Editing a minibinder against a Hadesarchaea nucleotidyl transferase domain protein

The target was the polymerase nucleotidyl transferase domain-containing protein from Hadesarchaea archaeon.

Target sequence: MGLLIVISEFRKFKGWVLLEFFLSHPSTKIHFREVVRRLGLSPRTAQVYLRAFEKDRILLAEEIGNLRIFYLNNELPLVRELKKANLLLTLNELRFLDRFLEGNQGTVSLAVYGSYADGTNDEKSDMDFLVIKRGALDESPFKEIERRVKKDVTVMCMEPAEWNARAKERDPFYINVVRKHILLYGADLVVE

Starting binder sequence: DLEEELKELLRYAKRKGAGKRFQILIELMLKLVRIERRLRSRRRRSSGRSRRRRRRRRRRRRR

Predicted structure:
């Protein structure tokens, strides 16, 4: 069984559905009954997974009156890695890379940068992409992300010569992107 | 068997020094698969034998 098939089957597990909600809503604090209601889980199932994630410190809980409030532990390095993994799983489910390459032949590099690349994103964060290619960008795959995921996407597209020039000049944008990015396709962003 | 496939994948990933994000994902997958198995096992016990025996014992006590 290939890795992508295993991941596809895994995303249907109720524990993943619950965790994915928090990874996609990193600033949301939500009480137990609302978790059950929003996700359509039985109370027993929700309780088991919430306790497991709390024990692992992936989720935190607060008592406010008679309510137990759960939220994502954004300060935990494990959680930041899970947020990055969730982005990659989401892009895979959309078949984003395949669709991108269909309309953007000859792409040198495609990368995510900014808060999504280091797992510090929140609900208000844009999903930032860098595309290095010649010619006009086919933006339709990025608009599909916006439609399906309900997140704003920012795309920086430039030709290889411009990227090389920024590297030579130690441009702040070049430095910041190289320091923290996720390469999705193509050549390494570091320029010698 | 999904659990066994994930165990083998994790062993391979650790042996080859695969990236931390990949290993973390596999470990999470294993944890969730194991939790799901326990939940299914409990439902079978709760809905089947255990409840029938309790109901029969309670009915006898009423007499």

All structures and outcomes here were computed rather than measured, so real binding may differ.

The first variant combined E5M, L25K and E36D, and predicted affinity decreased. Neither it nor the starting design could be placed reliably on the target, so no contacts explained the drop. The start remained the running best.

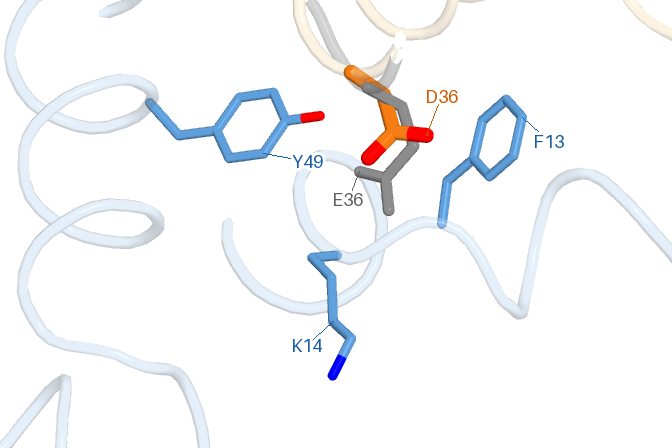
E36D near target Phe13, Lys14 and Tyr49, with the old side chain in gray, the new one in orange and target residues in blue. These views use one predicted model apiece and draw its polar contacts as dashes; the text counts only contacts that most of the models share.

L2M on its own left predicted affinity about the same. Exchanging the binder's leucine for a more flexible methionine still gave no well-defined binding mode, and the edit was set aside.

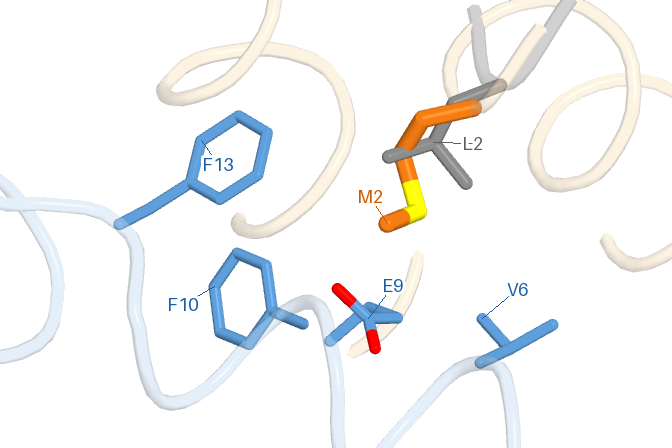
L2M with target Val6, Glu9, Phe10 and Phe13.

With L2M, L28Y and R42E together, predicted affinity increased, and the binder took up a definite position. Its Met2 lay against target Val6, Glu9, Phe10 and Phe13. Binder Tyr28 packed against target Phe53, Asp56 and Ile58 and hydrogen-bonded to Asp56, while binder Glu42 formed a salt bridge with target Arg44. Tyrosine plausibly suited its site by offering a ring to the hydrophobic residues and a hydroxyl to the acid. L2M had not sufficed alone, but the contributions could not be separated further. This became the running best.

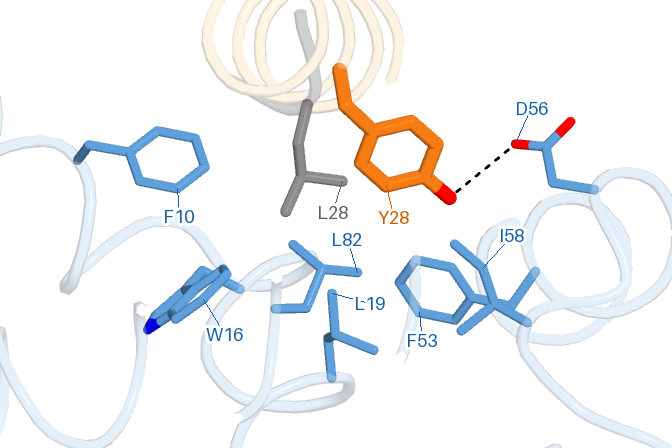
L28Y among target residues including Phe53, Asp56 and Ile58.

Adding L6Q and Y28H decreased predicted affinity sharply. Binder Leu6 had rested on target Val6, and binder Tyr28 on the patch around target Phe53, but the variant had no dependable placement. A polar glutamine and a smaller, more polar ring may each have weakened hydrophobic packing. Both edits were dropped.

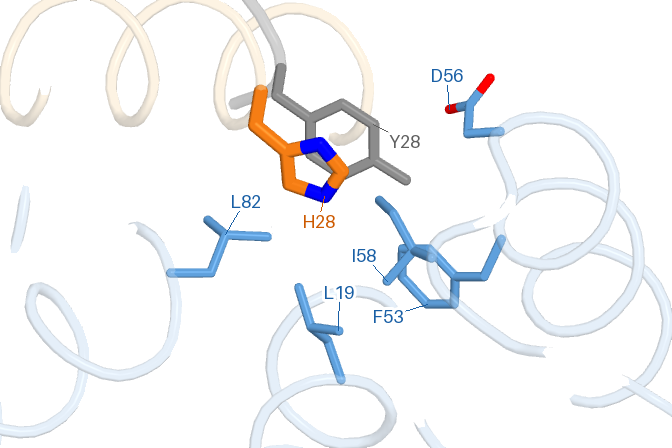
Y28H with target Leu19, Phe53, Asp56, Ile58 and Leu82.

The next variant carried Y28M, L32Y and R43W, and its predicted affinity decreased. Its position on the target was uncertain, leaving only the old contacts as clues. Methionine lacked the hydroxyl that binder Tyr28 could offer target Asp56, and tyrosine may have been too bulky where binder Leu32 had met target Tyr49 and Phe53. Any benefit from removing binder Arg43 from beside the similarly charged target Lys14 did not compensate, and the running best stood.

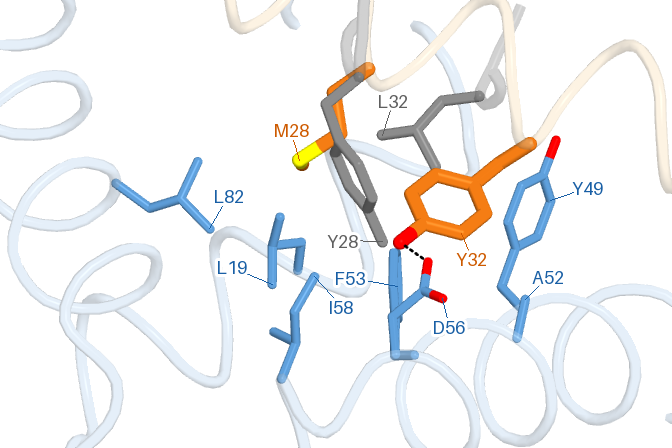
L32Y and Y28M near target residues including Tyr49, Phe53 and Asp56.

R21N with R43E made no appreciable difference to predicted affinity. At binder position 21, a salt bridge to target Glu81 gave way to a hydrogen bond. Binder Glu43 removed the like-charge pairing with target Lys14 but found no lasting partner, and binder Leu32 gained contact with target Trp16. These changes may have cancelled out or mattered little. Neither edit was kept.

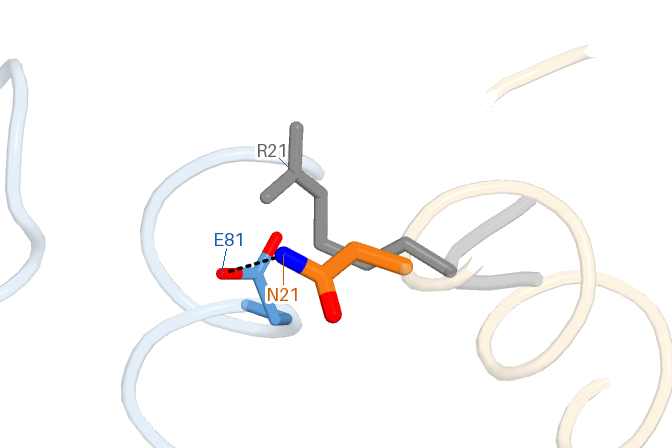
R21N beside target Glu81.

The single edit I24E increased predicted affinity and was carried forward. The contacts did not explain why: both side chains only grazed target Leu78. Elsewhere, binder Arg21 lost its salt bridge to target Glu81 along with its unfavorable proximity to target Lys84, and binder Leu32 lost a backbone hydrogen bond to target Tyr49.

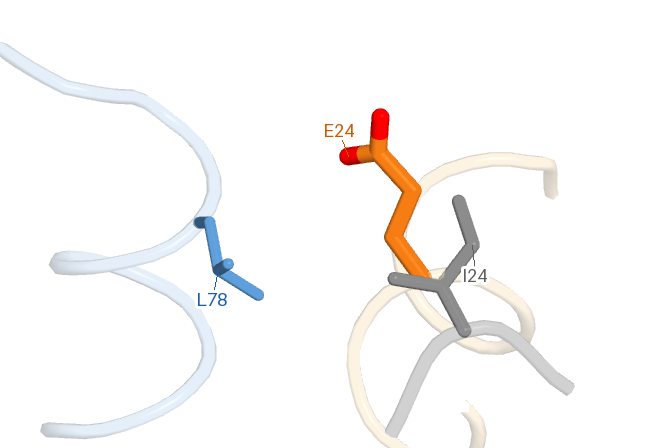
I24E beside target Leu78.

When L25V and R37N were added, predicted affinity increased, giving a new running best. Binder Val25 still touched target Glu81 and Leu82 but no longer reached Ala85, and binder Asn37 brushed target Phe13, where arginine had made no stable contact. Binder Leu6 gained target Phe10, binder Tyr28 gained target Leu19, and binder Leu32 traded target Phe10 for Trp16, while binder Glu5 left target Met1. The smaller valine may have let the helices settle differently, though it was not tested alone.

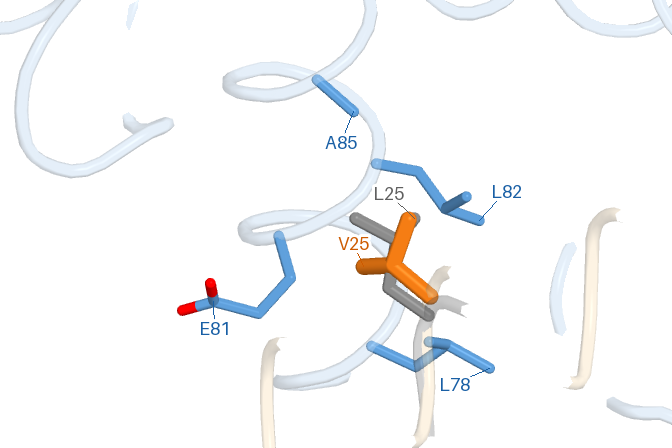
L25V with target Leu78, Glu81, Leu82 and Ala85.

E5A, L30I and R60A together increased predicted affinity, and all three joined the running best. The contacts offered little explanation. Binder Ala5 sat on target Val6 as the glutamate had, binder positions 30 and 60 had no persistent target partner before or after, and binder Tyr28 lost contact with target Leu19. Removing a negative charge near target Glu9 was one possible benefit.

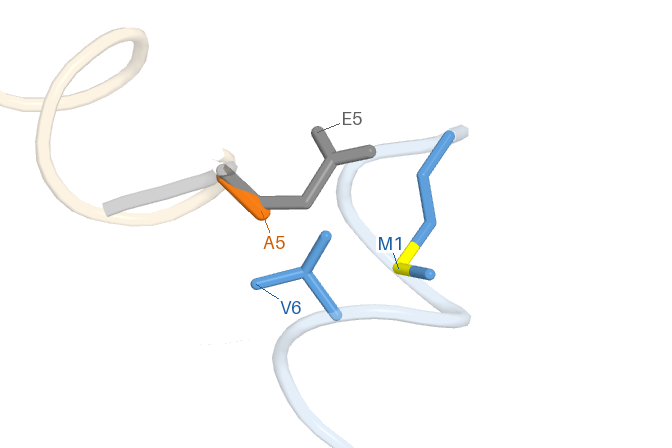
E5A with target Met1 and Val6.

For K31E, I35P and E36I, the result was a large decrease in predicted affinity, and no reliable complex emerged. Binder Lys31 had formed a salt bridge with target Asp56, which glutamate would tend to repel. Binder Ile35 had leaned on target Tyr49, and proline there could distort the helix. Binder Glu36 had hydrogen-bonded to target Tyr49 and the backbone of Lys14 and Gly15, something an isoleucine side chain cannot do. Any of these could have contributed, and the variant was discarded.

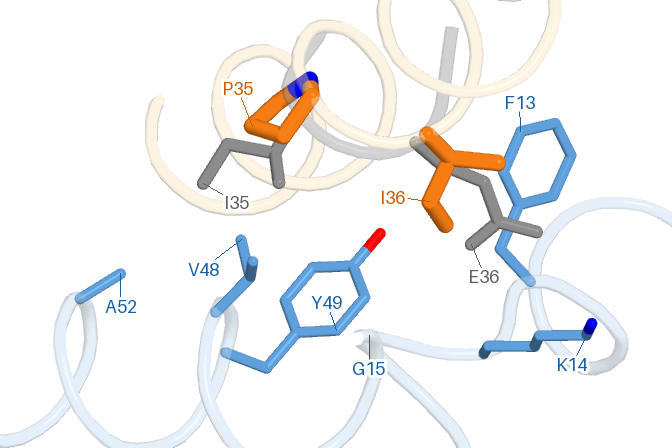
E36I and I35P laid onto the earlier design's pose, near target residues including Lys14, Gly15 and Tyr49.

Pairing Y28R with R40Q decreased predicted affinity steeply, and neither edit was retained. The binder no longer had a clear placement. Its Arg40 had only skimmed target Phe13, whereas its Tyr28 had nestled against target Phe53, Asp56, Ile58 and Leu78. Losing the aromatic ring in that largely hydrophobic site seemed the likelier cause, even though arginine could in principle pair with the aspartate.

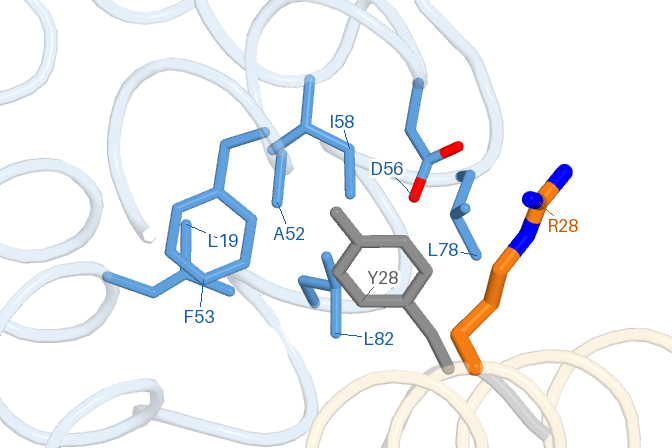
Y28R among target residues including Phe53, Asp56, Ile58 and Leu78.

A variant with E36V and R40I showed a large decrease in predicted affinity and was rejected. It could not be positioned with confidence. Because binder Arg40 had been peripheral, the more probable cause was that valine could not replace the side-chain hydrogen bonds of binder Glu36.

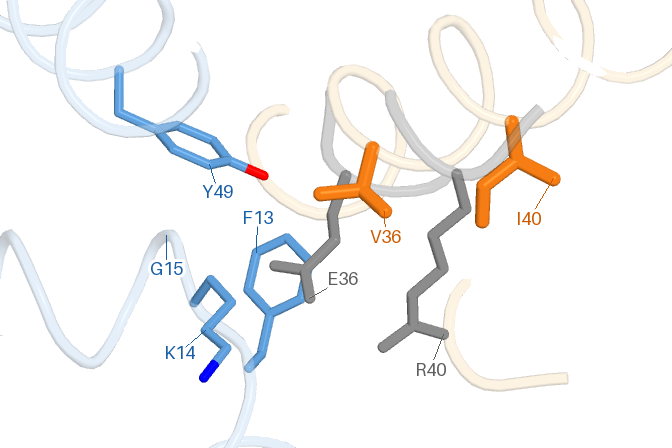
E36V and R40I with target Phe13, Lys14, Gly15 and Tyr49.

E36I was then made alone, and predicted affinity decreased greatly. Binder Glu36 had fitted against target Phe13 and Lys14 while hydrogen-bonding to Tyr49 and the Lys14 and Gly15 backbone. Isoleucine kept only a glancing contact with target Tyr49, and binder Val25 also came away from target Leu82. This isolated the importance of the glutamate, whose carboxylate probably accepted hydrogen bonds from exposed backbone NH groups at the start of a target helix. The running best kept Glu36.

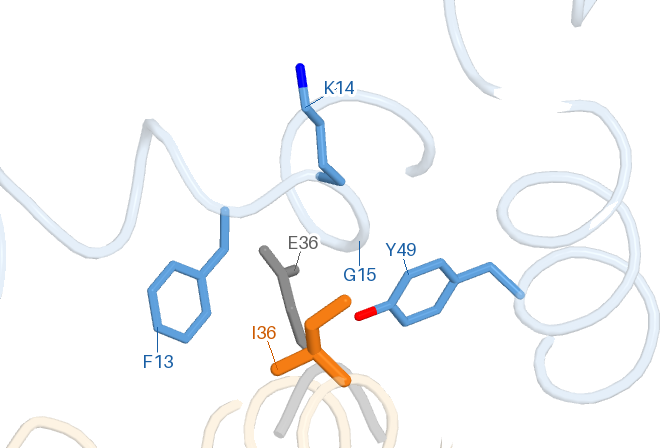
E36I with target Phe13, Lys14, Gly15 and Tyr49.

Combining A5K, I35V and E36F decreased predicted affinity by a wide margin. Binder Lys5 added a salt bridge to target Glu9, binder Val35 stayed on target Tyr49, and binder Leu39 reached target Thr45. Binder Phe36 retained packing with target Phe13 and a backbone hydrogen bond to Tyr49, but the glutamate's side-chain bonds were gone, and binder Leu32 lost its hold on target Tyr49. The new contacts apparently could not repay those losses, so the running best was unchanged.

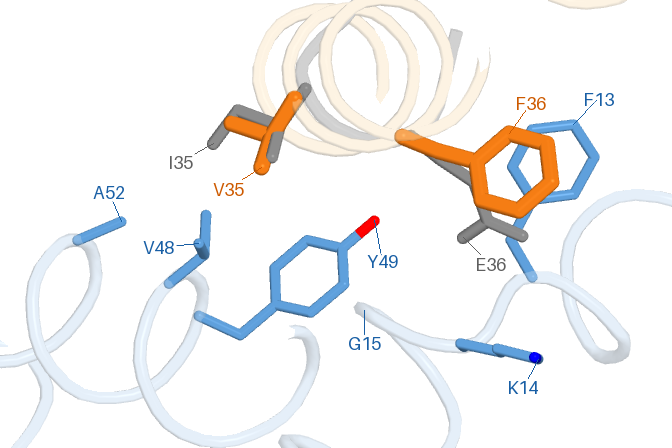
E36F and I35V near target residues including Phe13, Lys14, Gly15 and Tyr49.

With L6A, Y28L and R43A, predicted affinity decreased. Binder Ala6 no longer reached target Phe10, and binder Leu28 touched target Ile58 and Leu82 but gave up Phe53, Leu78 and the hydrogen bond to Asp56. Binder Leu32 moved from target Trp16 to Phe10, binder Met2 lost target Phe10, and binder Glu36 lost its bond to target Gly15. These losses seemed to outweigh the removal of a positive charge near target Lys14 and a new contact between binder Leu39 and target Thr45. The edits were not kept.

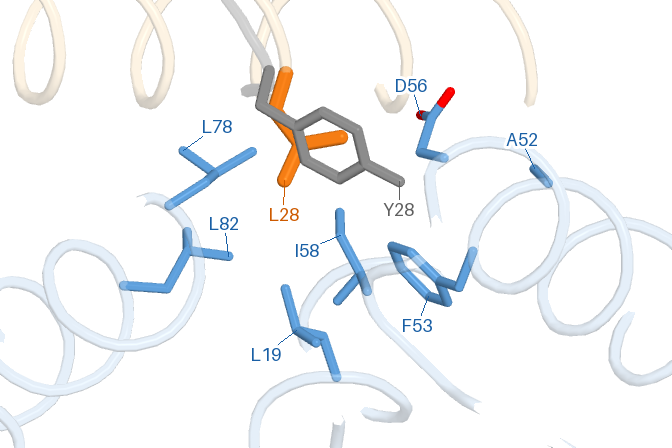
Y28L among target residues including Phe53, Asp56, Ile58 and Leu82.

The best design overall carried L2M, E5A, I24E, L25V, L28Y, L30I, R37N, R42E and R60A. Its predicted affinity was far above that of the start, and its interface was modelled with confidence.

Final binder sequence: DMEEALKELLRYAKRKGAGKRFQEVIEYMIKLVRIENRLRSERRRSSGRSRRRRRRRRRARRR

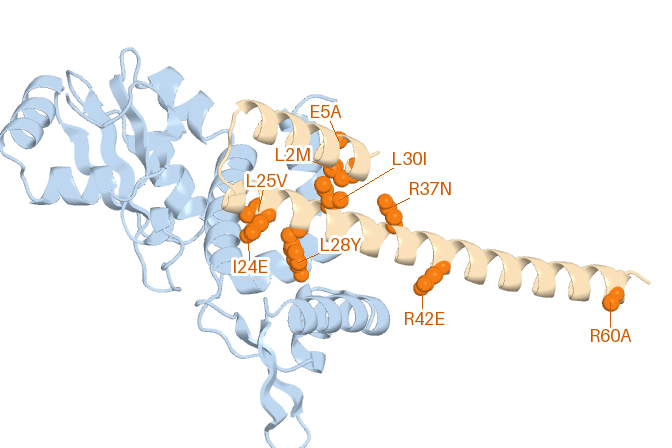
The whole final complex, with the target in pale blue, the binder in pale orange and side chains that differ from the start as orange spheres.

For this target, the predictions most clearly favored glutamate at binder position 36, hydrogen-bonded to target Tyr49 and the backbone of Lys14 and Gly15. They also favored tyrosine at binder position 28, packed against target Phe53 and Ile58 and bonded to Asp56, although that position was only ever edited alongside others.

Around these, the favored design was largely hydrophobic. Binder Met2, Ala5, Leu6, Leu9, Met29 and Val33 covered the target patch of Leu3, Val6, Phe10 and Phe13. Binder Leu32, Ile35 and Leu39 gathered around target Tyr49, and binder Val25 met target Leu82. Complementary charges completed the interface, with binder Lys31 facing target Asp56 and binder Glu42 facing target Arg44. The predictions argued most directly against hydrophobic replacements for binder Glu36. On the weaker evidence of combined edits, they also argued against replacing its Tyr28, shrinking Leu6 or making it polar, enlarging Leu32, reversing the charge of Lys31, or putting proline in the contact helix.